Interface mutations in a minibinder against a ketoreductase domain-containing protein

The target came from a ketoreductase (KR) domain-containing protein of the Sordariomycetes: MADFWTEEVIADQKRDLPILATKENTAGGTYIVTGANSGLGLEAAKHYVALGAAKVILAVRNLASGENAKAEIEAATSTSGIAEVWHLDLASYDSVKAFASKATEELERIDAVIENAGVALDRFVLAEGHESSVTINVYSTFLLGILLLPKLKESAVKFGTLPI

The starting design was an 85-residue minibinder: GPHLSRSDLEEIAKGLAIFFEFLGIEPKYIEKVQKALDDFQENGGDDEKLLENLEEIIEEALKEQKDPEVRARLRAVLAFIRGLR

Predicted complex (target, then binder):
């Protein structure tokens, strides 16, 4: 008798592997990292700065925690002036819209958006009959990505890069 | 939760077309998204009709996809669109 795996369990074990960032595909670019104040988001932000990014937006709910993360990144990479802390509250639709509008208007380019707060997205999207209360953060993470896609496409065309 | 304006729904539809483009979805589905958006804009659009059309387009595209990664991403955006209704 074959063992059974539910779609939810299989989906929980699947993660899209990030495109491997290199100095060649990263240098000079602008990157937005959500949840960048700790964990995988902080490490991703450090990595982009170390690879020569021109700008890394640390999109965080708590600005003080974001400034601590910025200081940690600057110390680890021996850089300054690359990481910027921007407020983003994924539990607030208005915050998501304001962030996307600001990013679209103020940034010369966006080369990738790394949405670490969406780690639960694949689990709950694939198990959608089970966890309605988590849907707001998943929804907002997807909304942010969707709203930024025009700027990502514009940037890729203008600077000859592909969005991640 | 928060209510999406007409302008928000237009931006979502535009983003979906670009999402399809990045996934390599056949151009006919991108054109269907654009037609749904054009219809929505033309005469004071119906939010429910737009979302229903987008859902159907994603479902049709999903039926033709065999690549597991593309299928997973189409299922994710399908769930997102369904959640807006």
């Amino acid at each position: 008798m074959a063992d059974f795996w539910t779609e939810e369990v299989i989906a929980d074990q699947k993660r899209d592997l990030p495109i491997l960032a290199t100095k060649e595909n990263t240098a000079g670019g602008t990157y937005i990292v959500t949840g960048a104040n700790s964990g995988l988001g902080l490490e991703a932000a450090k990595h982009y700065v170390a690879l020569g990014a021109a700008k890394v937006i640390l999109a965080v709910r708590n600005l003080a925690s974001g400034e601590n993360a910025k200081a940690e990144i600057e110390a680890a990479t021996s850089t300054s002036g690359i990481a910027e802390v921007w407020h983003l509250d994924l539990a607030s639709y208005d915050s998501v819209k304001a962030f996307a509008s600001k990013a679209t208007e103020e940034l010369e380019r966006i080369d990738a958006v790394i949405e670490n707060a969406g780690v639960a997205l694949d689990r709950f999207v694939l198990a959608e009959g089970h966890e309605s209360s988590v849907t707001i953060n998943v929804y907002s993470t997807f909304l942010l990505g969707i709203l930024l896609l025009p700027k990502l496409k514009e940037s890729a065309v203008k600077f000859g890069t592909l969005p991640i | 939760g928060p209510h999406l304006s007409r302008s928000d729904l237009e931006e979502i539809a535009k983003g979906l077309a670009i999402f399809f483009e990045f996934l390599g979805i056949e151009p006919k589905y991108i054109e269907k998204v654009q037609k749904a958006l054009d219809d929505f804009q033309e005469n004071g659009g119906d939010d429910e009709k737009l979302l229903e059309n987008l859902e159907e387009i994603i479902e049709e595209a999903l039926k033709e996809q065999k690549d597991p990664e593309v299928r997973a991403r189409l299922r994710a955006v399908l769930a997102f669109i369904r959640g807006l209704r």

The site was a largely helical, hydrophobic patch formed by target Y139, F142, L143, I146, L149 and P150, together with Y93, K97 and K153. The binder met it with helices 1 and 4 and its N-terminal loop. All structures and binding outcomes were computational estimates, and none was measured. Mutations always refer to the binder.

On a first computed assessment, G83->H seemed to help binding. The glycine in helix 4 had made no stable contact, whereas histidine hydrogen-bonded to target Y93 and lay against Y139 in a shifted pose. Its polar ring probably suited these tyrosines, and the mutation was kept.

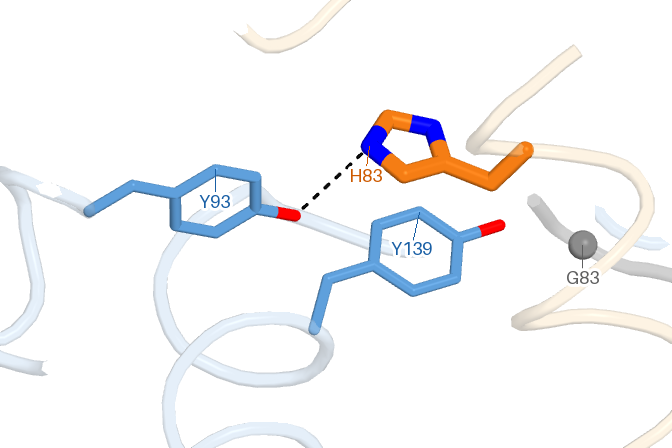
G83->H beside target Y93 and Y139, with the old residue in gray, the new in orange and the target's residues in blue. Dashes in these pictures mark polar contacts in a single prediction; a bond that most other predictions lack is treated as absent in the text.

The L16->W/I18->M/A72->H/H83->Y variant was predicted to perform far worse than the best design so far. It could not be placed reliably on the target. Binder I18 had rested on target L149, P150 and K153, and binder H83 had engaged the tyrosines, so replacing either may have been costly.

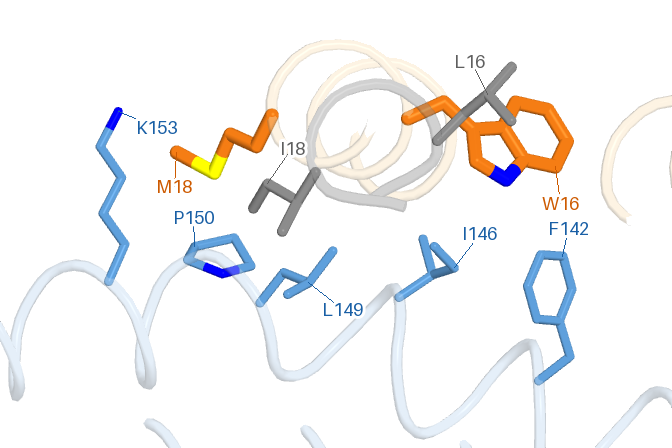
I18->M and L16->W near target F142, I146, L149, P150 and K153.

Applied to this binder, F19->P/E21->I/L23->V/E69->K was predicted to be highly detrimental. The binder adopted a different pose, losing the packing of its F19 against target I146 and L149 and the salt bridge from its E21 to target K153. Proline may also have distorted helix 1.

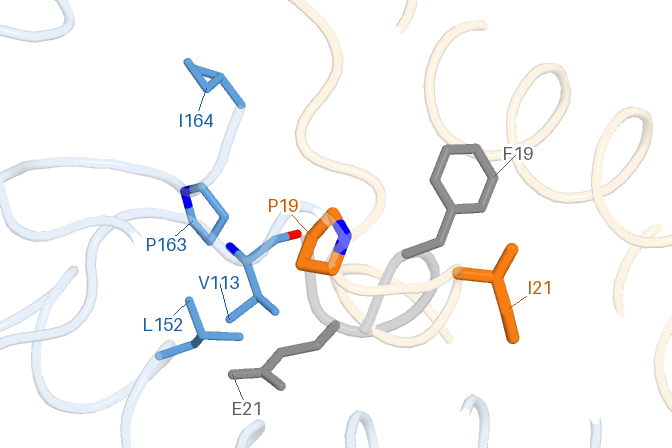
F19->P and E21->I near target V113, L152, P163 and I164, with the old binder superposed on the new pose.

In the calculations, I12->T appeared to hurt binding severely. This helix 1 isoleucine had packed against target L143, while threonine met I146 instead. A new salt bridge from binder R73 to target D122 did not compensate, suggesting that the site needed the larger, nonpolar side chain.

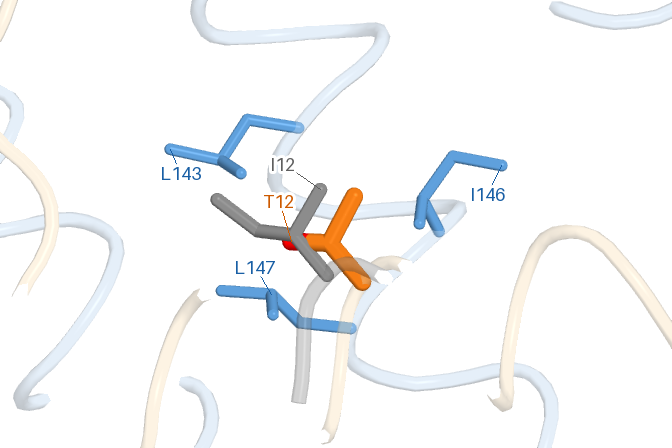
I12->T among target L143, I146 and L147.

Against the target, the L4->R variant was modelled as worse than the best design so far. The loop leucine had only grazed target K97, and arginine found no lasting partner as the pose shifted. A positive charge near that lysine may have been unfavorable.

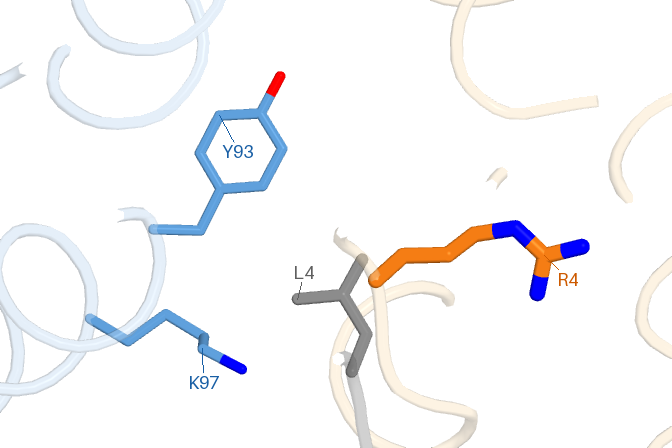
L4->R with target Y93 and K97.

The combination L4->F/E11->N/R73->K/A79->S was predicted to benefit binding. In an adjusted pose, binder F4 lay against target Y93, K97 and L143, and the hydroxyl-bearing S79 in helix 4 hydrogen-bonded to target Y139, which alanine had only brushed. Binder N11 stayed marginal, and K73 lost arginine's faint contacts with target D12 and D122. The new ring and hydrogen bond were the likeliest contributors, although neither was isolated. All four mutations were carried forward.

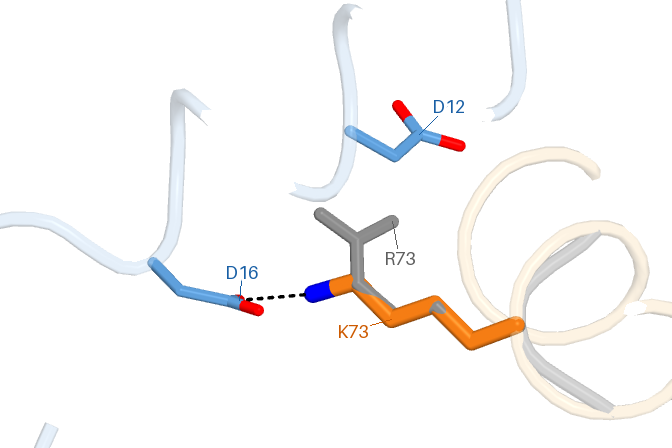
R73->K near target D12 and D16, with the old binder superposed on the new pose.

Modelling suggested that G15->Y greatly weakened binding. This helix 1 glycine had sat close to target I146, L149 and P150. Tyrosine packed against I146, but despite gains along helix 4, binder F4, I18 and F19 lost contact with target K97, K153 and F142, respectively. The ring probably crowded a closely fitting surface.

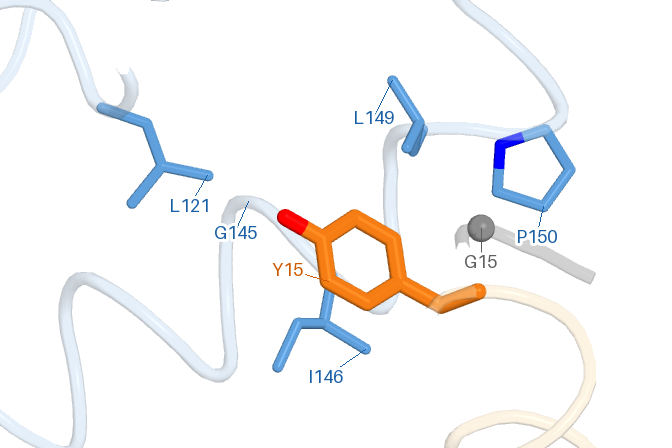
G15->Y among target L121, G145, I146, L149 and P150.

The S79->A/F80->D variant fell far below the best design so far in predicted binding. Binder F80 had nestled among target Y139, F142 and L143. Aspartate kept Y139 and hydrogen-bonded to the L143 backbone, but the pose moved and the hydrogen bonds from binder positions 79 and 83 disappeared. Placing a charge in this hydrophobic patch was a plausible cause.

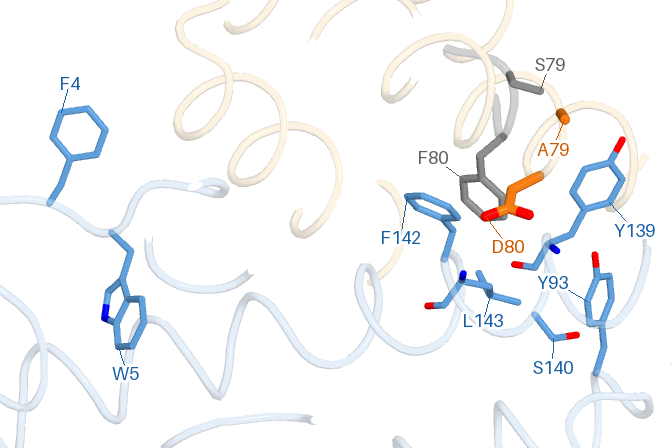
F80->D and S79->A with target Y93, Y139, F142 and L143.

In this binder, D39->E/E69->I was predicted to be neutral, and it was not retained. Position 39 in helix 2 had no stable contact with either residue. Binder E69 in helix 4 had touched target R15 while lying near the like-charged D12, so isoleucine perhaps removed an attraction and a repulsion together.

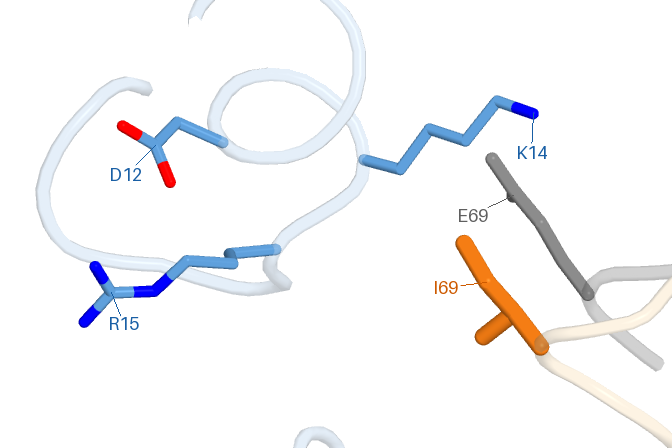
E69->I near target D12, K14 and R15.

By the computed estimate, F4->L/G15->Y/I18->L/H83->V badly impaired binding. No dependable pose emerged. The variant repeated the unfavorable tyrosine at position 15 and replaced binder F4, I18 and H83, all of which had engaged the target.

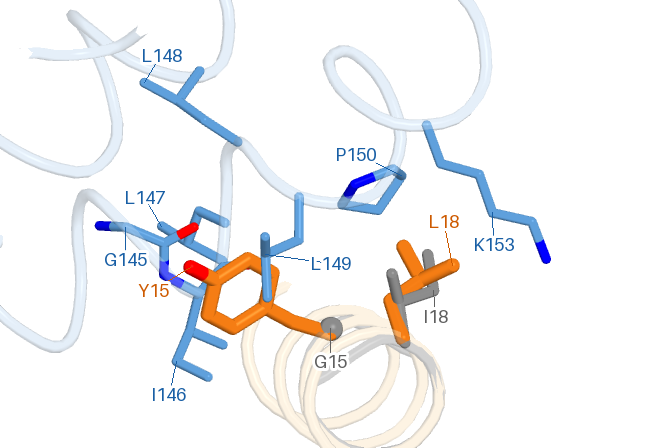
G15->Y and I18->L near target I146, L149, P150 and K153, with the variant superposed on the earlier pose.

The L16->E/E69->D variant was expected to bind less well than the best design so far. Binder position 16 still skimmed target I146, but the pose shifted, parting binder position 69 from target R15 and binder F22 from target K153. Since losing the R15 contact had been tolerated before, the new charge beside hydrophobic I146 was the more likely problem.

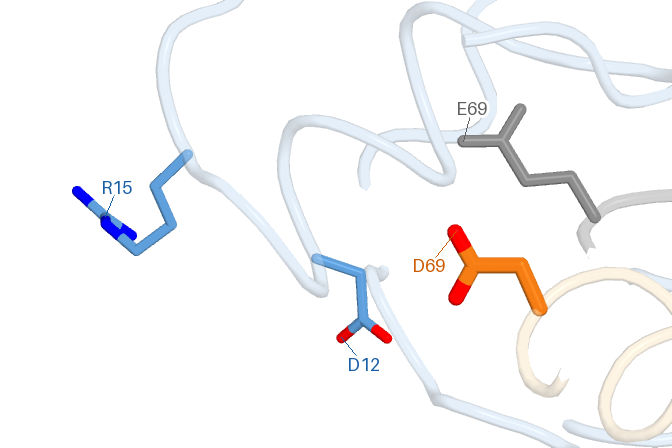
E69->D with target D12 and R15.

The loop mutation G45->D was predicted to be neutral for binding and was set aside. Neither residue held a target contact. Elsewhere, binder K73 gained a salt bridge to target D12 while binder F19 left target F142, changes that may have offset each other.

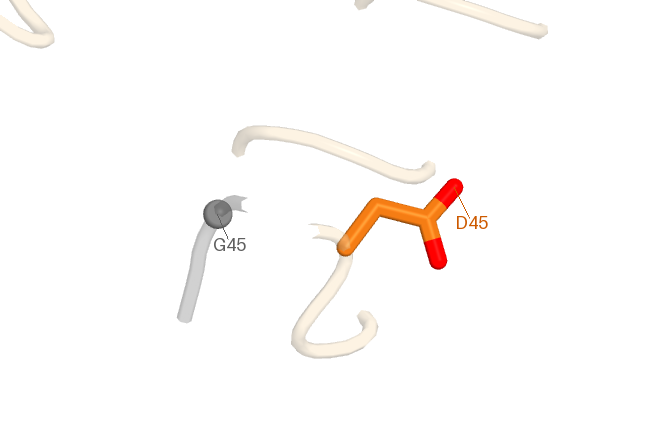
G45->D, with the old binder superposed on the new pose and no target residue near enough to draw.

Computationally, P2->M/D8->M/E69->P/V77->I seemed to hurt binding greatly. Binder M8 reached target K97 and L147 but could not reproduce aspartate's salt bridge to K97. Binder I77 added contact with target I146, yet the pose shifted and binder F4 and F22 left target Y93 and K153, respectively. The lost charge pair, the added bulk or a proline in helix 4 could each have contributed.

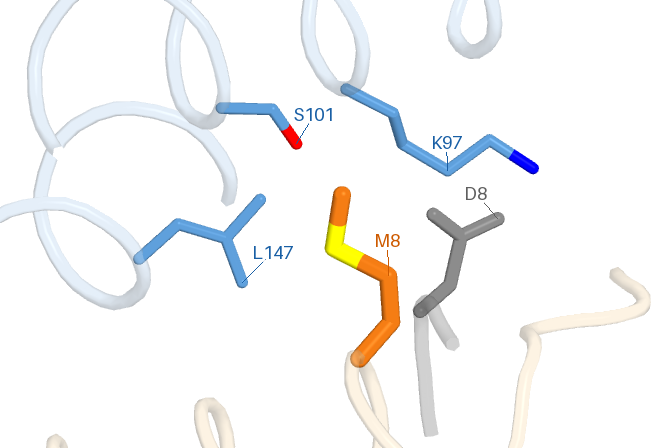
D8->M beside target K97, S101 and L147.

Against the target, G15->V/S79->M/F80->I/H83->V was predicted to perform far worse than the best design so far. Its placement was too uncertain to interpret. It enlarged the close-lying glycine and replaced the helix 4 residues gathered around target Y139, which plausibly disturbed the fit of both helices.

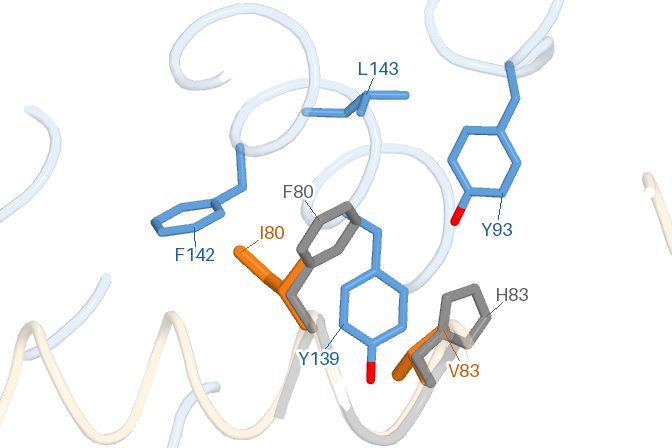
F80->I and H83->V near target Y93, Y139, F142 and L143, with the variant superposed on the earlier pose.

Applied alone, F4->W was predicted to be neutral. Tryptophan preserved the packing against target Y93 and L143, though not K97. Either aromatic ring apparently served, and phenylalanine remained.

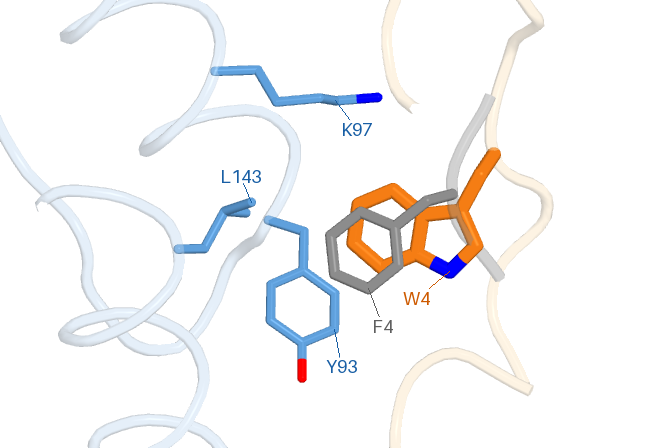
F4->W with target Y93, K97 and L143.

The calculations indicated that R75->E/V77->A helped binding. Binder position 75 had no persistent contact before or after, and A77 met target F142 as valine had, so these contacts did not explain the gain. The pose shifted, perhaps because the smaller side chain or the charge reversal let helix 4 settle differently. Both mutations were kept.

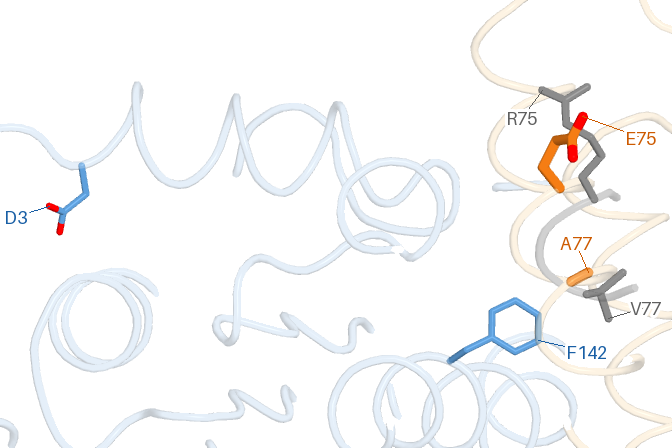
R75->E and V77->A with target D3 and F142.

The E69->R variant was modelled on par with the best design so far and was not adopted. Glutamate had by then only brushed target R15, and arginine made no stable contact in the shifted pose. Tolerance of either charge suggested a peripheral position.

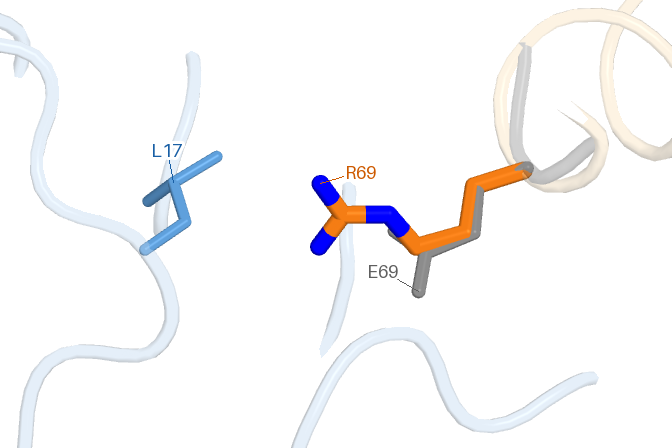
E69->R near target L17, with the old binder superposed on the new pose.

The pair L16->F/F80->Y was predicted to be strongly detrimental. Binder F16 packed against target F142 and I146, where leucine had only skimmed I146, and binder Y80 kept phenylalanine's partners. However, the pose moved, binder A72 and A76 left target D122 and L121, and binder S79 lost its hydrogen bond. Either the larger residue 16 or the added hydroxyl may have displaced helix 4.

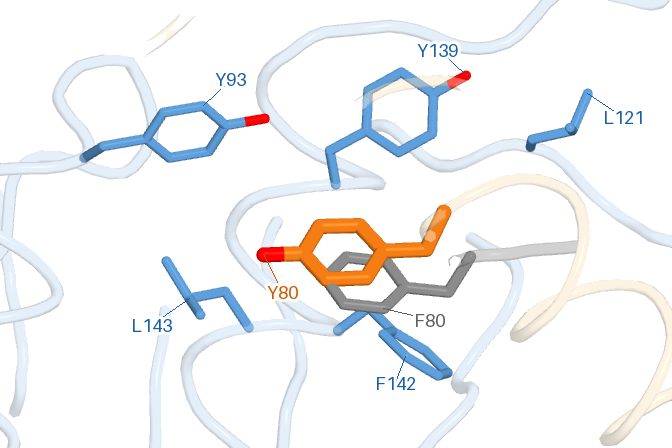
F80->Y among target Y93, L121, Y139, F142 and L143.

The best design overall carried L4->F/E11->N/R73->K/R75->E/V77->A/A79->S/G83->H. It had a confidently modelled interface and was predicted to bind far better than the start.

Its sequence was: GPHFSRSDLENIAKGLAIFFEFLGIEPKYIEKVQKALDDFQENGGDDEKLLENLEEIIEEALKEQKDPEVRAKLEAALSFIRHLR

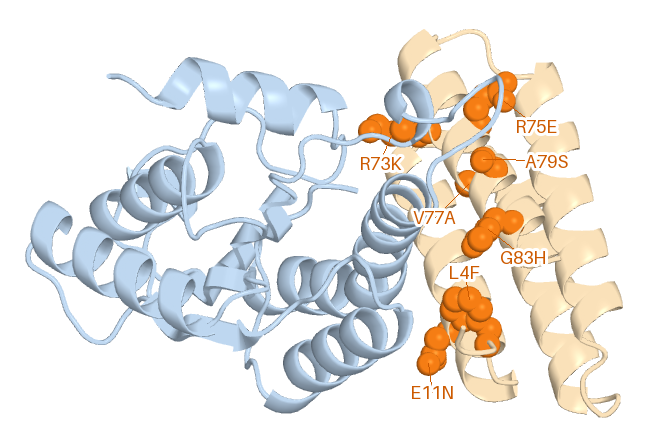
The final complex, with the target in pale blue, the binder in pale orange and side chains that differ from the start as orange spheres.

For this target, the predictions favored a hydrophobic center, with binder F80 against target Y139, F142 and L143, binder I12 against target L143, and binder I18, F19 and F22 around target L149. At the edges, they favored an aromatic binder residue 4 beside target Y93, hydrogen bonds from binder H83 and S79 to target Y93 and Y139, and acidic binder D8 and E21 opposite target K97 and K153. Small residues at binder positions 15, 76 and 77 appeared to suit the close fit, although several of these preferences rested on grouped mutations or contacts alone. The predictions argued against bulk at binder position 15, a small polar residue at 12 and a positive charge at 4, and less directly against replacing F80, charging or enlarging L16, or putting proline in the contacting helices.